An isoleucine in a loop near the N terminus stood out on the target, a protein adenylyltransferase from Methanomicrobiaceae: in the starting model, side chains from a nanobody's CDR1, CDR3 and framework all converged on it. The effects on binding described here were estimated from modelled structures and have not been tested experimentally.

Target: MKQVDPTKAILTKEEVISILKKEMPYLKEHFNVSEIALFGSYARDEADIKSDIDILVTYSKTPGMISFMKLENYLTDLFGVKVDLVLKNALRPNIGKSVLNEAMYA

Starting nanobody: QVQLQESGGGLVQAGGSLRLSCAASGTSEIPQYMGWYRQAPGKERELVAGIVARGTTIYADSVKSRFTISRDNAKNTVYLQMNSLKPEDTAVYYCAAILRSEYGTAYWGQGTQVTVSS

Folding the sequences together gives this model.
Amino acid sequence: MKQVDPTKAILTKEEVISILKKEMPYLKEHFNVSEIALFGSYARDEADIKSDIDILVTYSKTPGMISFMKLENYLTDLFGVKVDLVLKNALRPNIGKSVLNEAMYA
Amino acid sequence: QVQLQESGGGLVQAGGSLRLSCAASGTSEIPQYMGWYRQAPGKERELVAGIVARGTTIYADSVKSRFTISRDNAKNTVYLQMNSLKPEDTAVYYCAAILRSEYGTAYWGQGTQVTVSS
Repeated sequence: MKQVDPTKAILTKEEVISILKKEMPYLKEHFNVSEIALFGSYARDEADIKSDIDILVTYSKTPGMISFMKLENYLTDLFGVKVDLVLKNALRPNIGKSVLNEAMYA
Repeated sequence: QVQLQESGGGLVQAGGSLRLSCAASGTSEIPQYMGWYRQAPGKERELVAGIVARGTTIYADSVKSRFTISRDNAKNTVYLQMNSLKPEDTAVYYCAAILRSEYGTAYWGQGTQVTVSS
């Protein structure tokens, strides 16, 4: 039978979302996350093995830079794939439309 | 180089149990994600169960409560305990892994056949 395409990402968008849902209690308690969503190539089912996981986050309490970087590193360690973390309230209006339209909330 | 080796497949009667193992060799790194996937004849490969290094697990709805994924980090091995097997569980089962140090490389095992007879 045909082997798996080695250029496609191992994790699907549904798998990423399932893991994030399971992690939400920890993310809320330790990182003040109120909402988290997947966007970008993973959300579009276009991710290859080299793609970053693009994650949109809303905080219940505004983070400092160090706290934001710690969350990004935590998520990268969680998946073993580089996470590119973006604050939802920092989206520019003209670029943010496409991000919000494709976002898949955990 | 990093290799994944599945074992534990075979023929079993409906209602029976099997335990699959997947050992990662060629690395001392604990994979950040390991997952079991399956492909039945004429169907696409689908998730069965996944586990991240810190222990969070995910399961396909069709196997929840019947299958359990676990890992033994000392042996760099992931396990799939399959209970209450049904004929629809018949498939080739594949192990996959993500290693942070090997970002950009997909690691898949060769597969092990599981056949559940009625």

Numbering is sequential along each chain, with no antibody scheme applied. That isoleucine, Ile10, formed a hydrophobic patch with Leu11, Ile19 and Leu78, bordered by acidic Glu15, Glu23 and Asp77 and by the Gly80 loop. All swaps were in the nanobody, and each mutant was compared with the baseline, the best design up to that point.

I30T/I98L was predicted to bind worse and was dropped. Position 30 in CDR1 had no steady contact with either side chain. In CDR3, Ile98 had lain against the target's Ile10, Leu11, Gly80 and Val81, and leucine lost Val81, while the nanobody's Tyr33 lost Ile19. Despite new contacts elsewhere, the differently branched side chain may have fitted less well, though neither swap was tested alone.

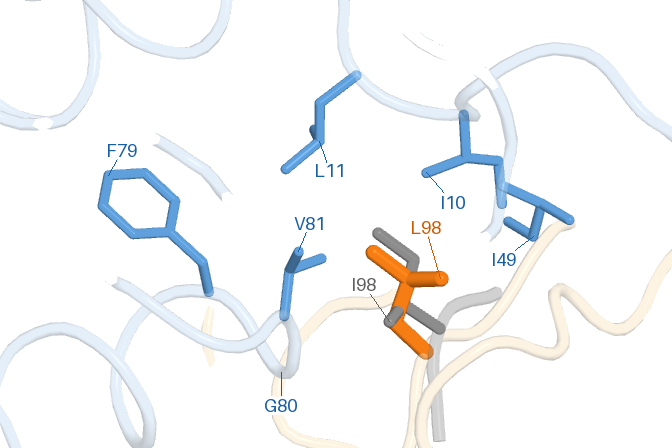
I98L near the target's Ile10, Leu11, Gly80 and Val81, with the old side chain gray, the new one orange and target residues blue. Throughout, dashed lines are the polar contacts of just the one model drawn; the text counts only contacts that most of the models share.

Q32K came out ahead in the prediction and became the baseline. Gln32 in CDR1 had touched only the target's Gly80. Lysine kept that contact and reached Asp77 to form a salt bridge, a charge pairing unavailable to glutamine and the likely source of the gain.

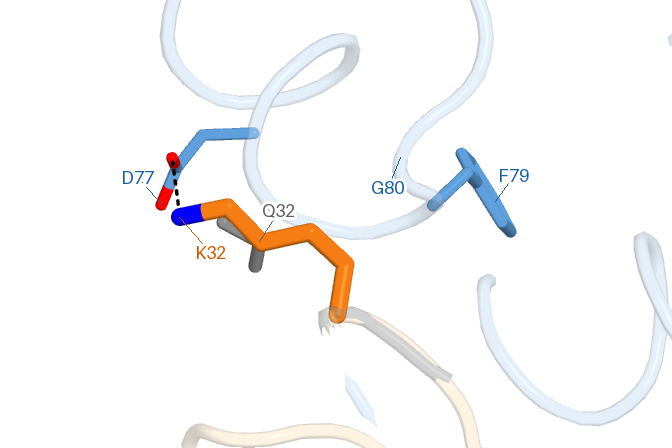
Q32K beside the target's Asp77, Phe79 and Gly80.

A97V/I98A scored far below the baseline, with no reliable binding pose. Ala97 in CDR3 had only grazed the target's Ile10. Alanine at 98 could have left a gap over the hydrophobic patch, or valine could have crowded the base of the loop.

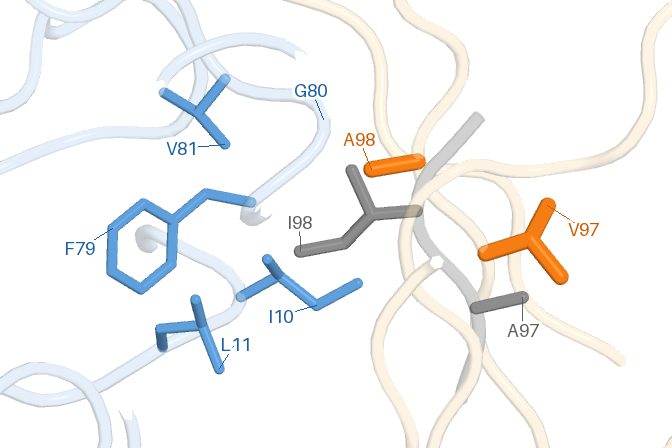
A97V/I98A with the target's Ile10, Leu11, Gly80 and Val81.

With I98R/Y103R, the modelled interaction got much weaker. Arg98 hydrogen-bonded to the backbone of the target's Ile49 and Gly80 but left Leu11. Position 103, also in CDR3, traded a faint contact with Ile49 for one with Lys82. Framework residue Tyr37 lost its hold on the target's Glu15, and Ala96 came off Ile10, suggesting that making room for a long, charged side chain had shifted the nanobody.

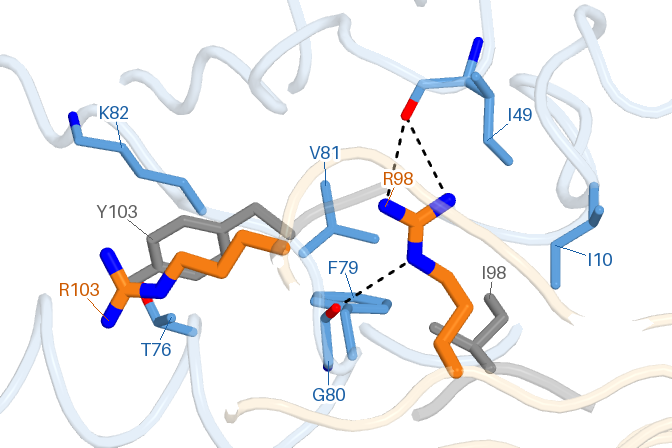
I98R/Y103R among the target's Ile10, Ile49, Gly80, Val81 and Lys82.

R54N/A97T was predicted to diminish binding sharply, and the complex could not be modelled with confidence. Arg54 in CDR2 had hydrogen-bonded to the target's Tyr74 and rested against it and Leu78. Asparagine was probably too short to do the same, although threonine in place of the barely engaged Ala97 may have contributed.

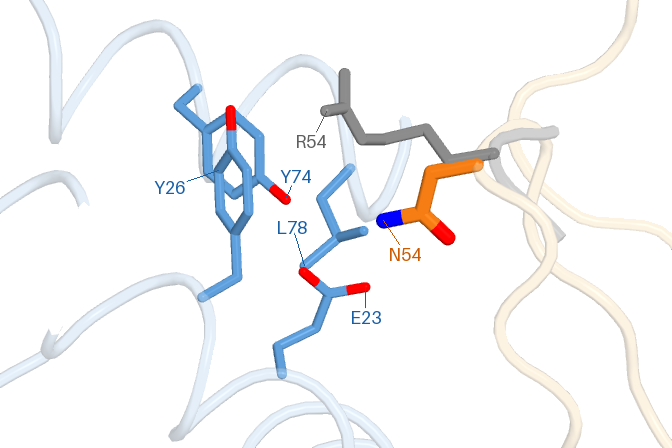
R54N laid onto the earlier design's pose, near the target's Glu23, Tyr74 and Leu78.

I98M fell far behind in the prediction and gave no dependable pose. This single swap kept the position hydrophobic, so that property was evidently not enough. Long, flexible methionine may have suited the space between the target's Ile10 and Gly80 less well than compact isoleucine.

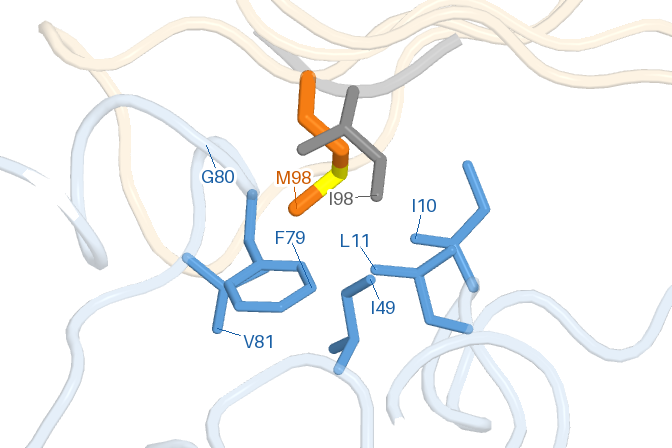
I98M near the target's Ile10, Leu11, Gly80 and Val81.

R54L was predicted to bind much worse, and its placement on the target was uncertain. Leucine might have suited the target's Leu78, but it could not replace arginine's hydrogen bond to Tyr74. The site seemed to need reach and a polar, positive tip.

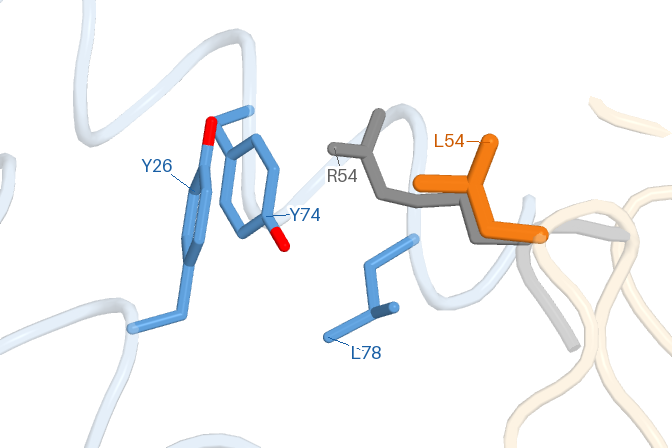
R54L laid onto the earlier design's pose, beside the target's Tyr26, Tyr74 and Leu78.

A97W/G104W scored well below the baseline and produced no credible complex. These small CDR3 residues had just brushed the target's Ile10 and Ile49, respectively. Tryptophans may have been too bulky, and losing glycine may also have restricted the loop's shape.

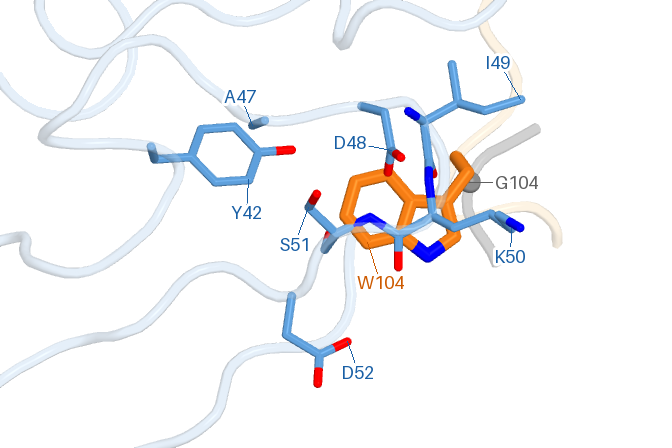
G104W laid onto the earlier design's pose, by the target's Asp48, Ile49 and Lys50.

S101A/T105S was predicted to boost binding, and both swaps were carried forward. Neither CDR3 position had been in steady contact, and Ser105 remained that way. Ala101, however, settled against the target's Val81 and made a backbone-to-backbone hydrogen bond with Gly80. A small nonpolar residue plausibly let the loop lie closer, though the two swaps were not separated.

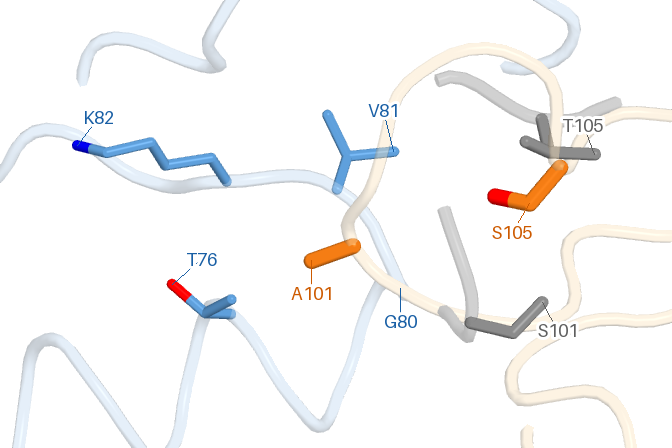
S101A/T105S near the target's Gly80, Val81 and Lys82, with the old binder laid onto the new pose.

Y107F scored level with the baseline and was not kept. Either ring at this CDR3 position only skimmed the target's Ile10, so the hydroxyl apparently added little.

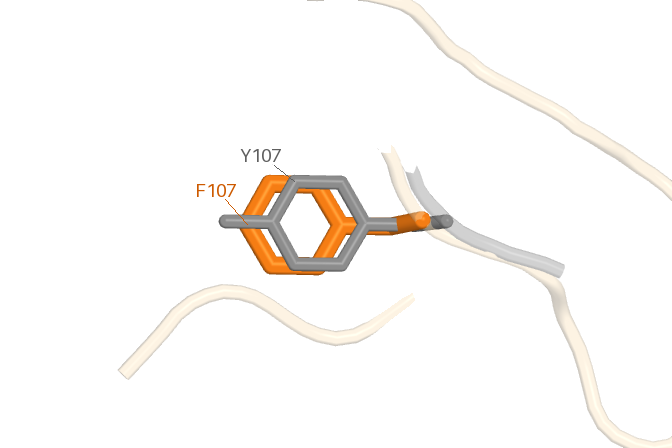
Y107F, with no target residue close enough to be drawn.

For I98N/Y103R, the modelled interaction got stronger, making this the new baseline. Asn98 gave up isoleucine's contacts with the target's Ile10, Leu11 and Val81, but stayed on Gly80 and hydrogen-bonded to the backbone of Phe79. Arg103 lay against the target's Lys50, as tyrosine had in the preceding baseline. The nanobody's Ala106 gained Ile49, while Lys32 lost its salt bridge. A short amide matched to exposed backbone could explain the gain. Y103R had also appeared in the far weaker I98R mutant, but on a different baseline, so the credit could not be assigned.

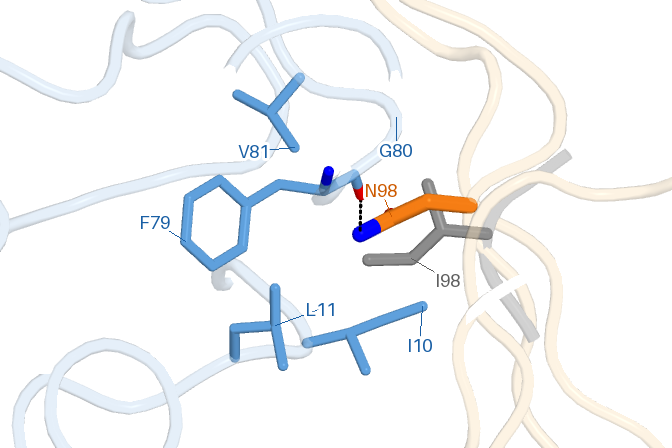
I98N with the target's Ile10, Leu11, Phe79, Gly80 and Val81.

R54K/T57H was predicted to bind about as well, and the baseline stayed. Arg54 now had a salt bridge to the target's Glu23 as well as its hydrogen bond to Tyr74, and lysine preserved both, though it no longer leaned on Tyr74. His57 in CDR2 scarcely met the target's Lys22, where Thr57 had made a backbone hydrogen bond. A long, positive side chain at 54 appeared sufficient.

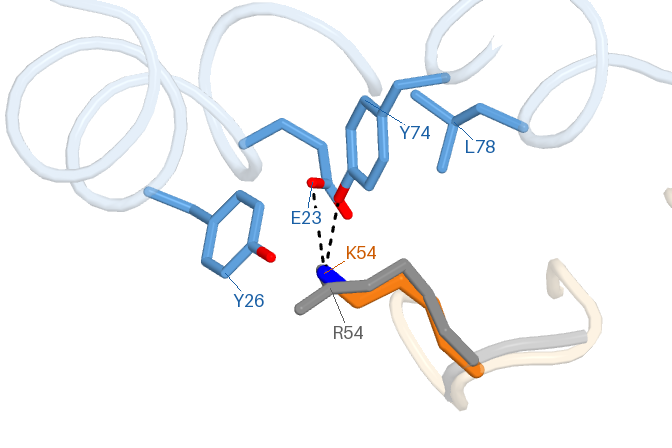
R54K near the target's Glu23, Tyr74 and Leu78.

I58E/A106T came out far behind in the prediction, without a trustworthy pose. Ile58 in CDR2 had covered the target's Glu15, Ser18 and Ile19, so glutamate would have put a negative charge beside another and against a hydrophobic surface. Threonine may also have been too large where Ala106 met Ile10 and Ile49.

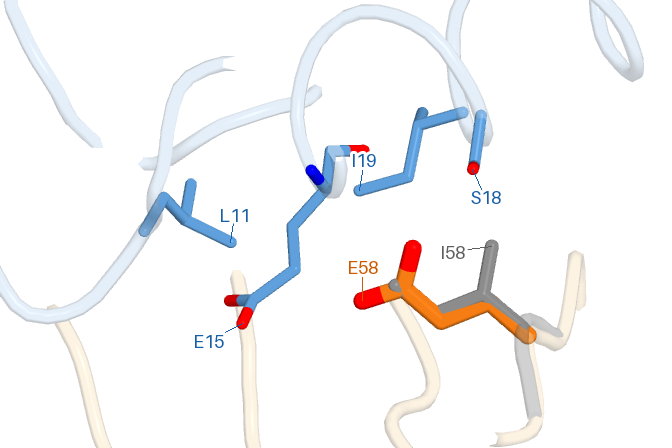
I58E laid onto the earlier design's pose, by the target's Glu15, Ser18 and Ile19.

K32W/Y33W was predicted to diminish binding greatly. Trp32 still touched the target's Asp77 and Gly80, but without a complementary charge. Trp33 kept Leu11 and Ile19 and lost Ile10, while the nanobody's Arg54 and Arg103 no longer rested on Glu23 and Lys50. Adjacent large rings in CDR1 may have disturbed the overall fit.

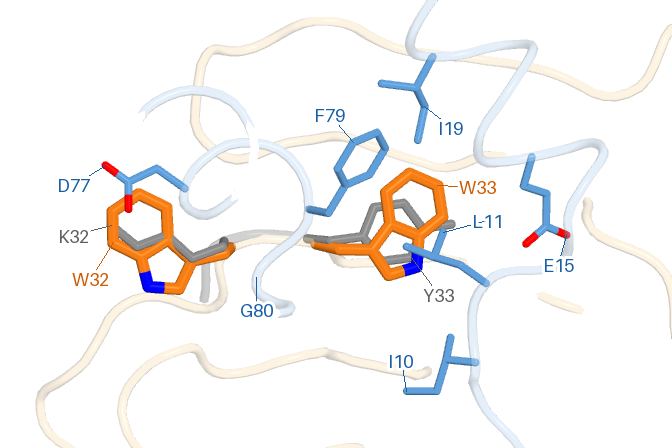
K32W/Y33W with the target's Ile10, Leu11, Ile19, Asp77 and Gly80.

Y33N/N98S scored far below the baseline, and no convincing pose emerged. Asparagine at 33 removed the ring that had spanned the target's Ile10, Leu11 and Ile19, and serine at 98 may have been too short to reach the Phe79 backbone. Either loss could have been responsible.

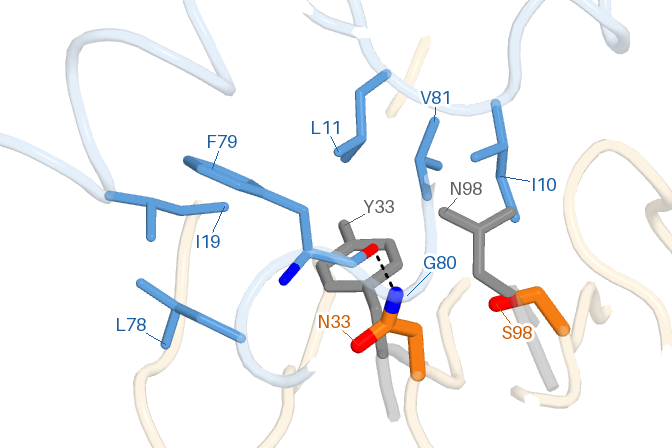
Y33N/N98S near the target's Ile10, Leu11, Ile19 and Phe79.

With I58Q/N98V, the modelled interaction became much weaker and the pose unreliable. Glutamine brought a polar group to the target's Ile19, and valine's side chain could not hydrogen-bond to Phe79. Both polar replacements for Ile58 had fared badly, which suggested a hydrophobic preference, though each came with a second swap.

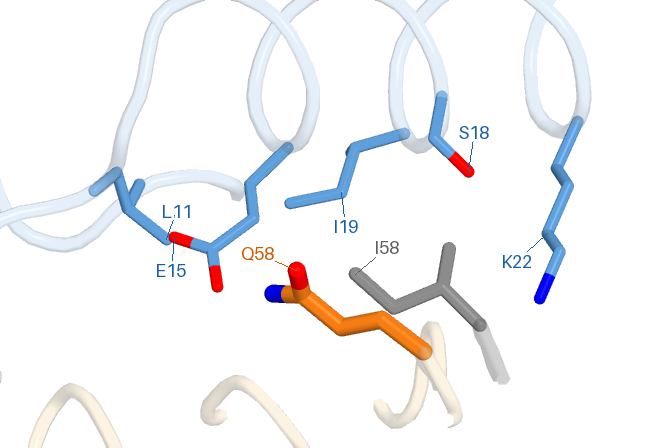
I58Q laid out near the target's Glu15, Ser18, Ile19 and Lys22.

The best design overall carried Q32K/I98N/S101A/Y103R/T105S. It was predicted to bind far better than the starting nanobody, and its interface was modelled with confidence.

Final nanobody: QVQLQESGGGLVQAGGSLRLSCAASGTSEIPKYMGWYRQAPGKERELVAGIVARGTTIYADSVKSRFTISRDNAKNTVYLQMNSLKPEDTAVYYCAANLRAERGSAYWGQGTQVTVSS

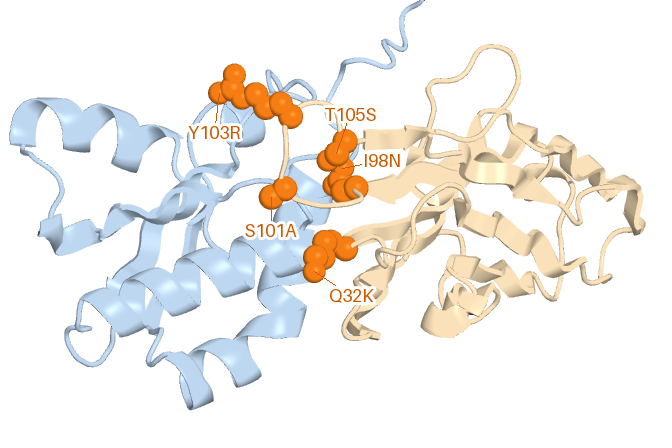
The final complex, with the target pale blue, the nanobody pale orange and the side chains that differ from the start as orange spheres.

Against this target, the predictions favored hydrophobic cover for Ile10, Leu11 and Ile19, supplied by the nanobody's Tyr33 and Ile58 with help from Ala96, Ala106 and Trp108. Around that patch they favored a long, positive residue at 54 for Glu23 and Tyr74, and lysine at 32 beside Asp77, while the nanobody's Tyr37 hydrogen-bonded to Glu15. Along the target's Phe79 to Lys82, the preferred combination had asparagine at 98 bonding to the backbone and a small alanine at 101. Swaps to avoid were leucine at 54 and methionine at 98 and, on the weaker evidence of paired swaps, extra bulk at 32, 33, 97, 104 or 106, small or polar replacements for Tyr33 and Ile58, and arginine at 98.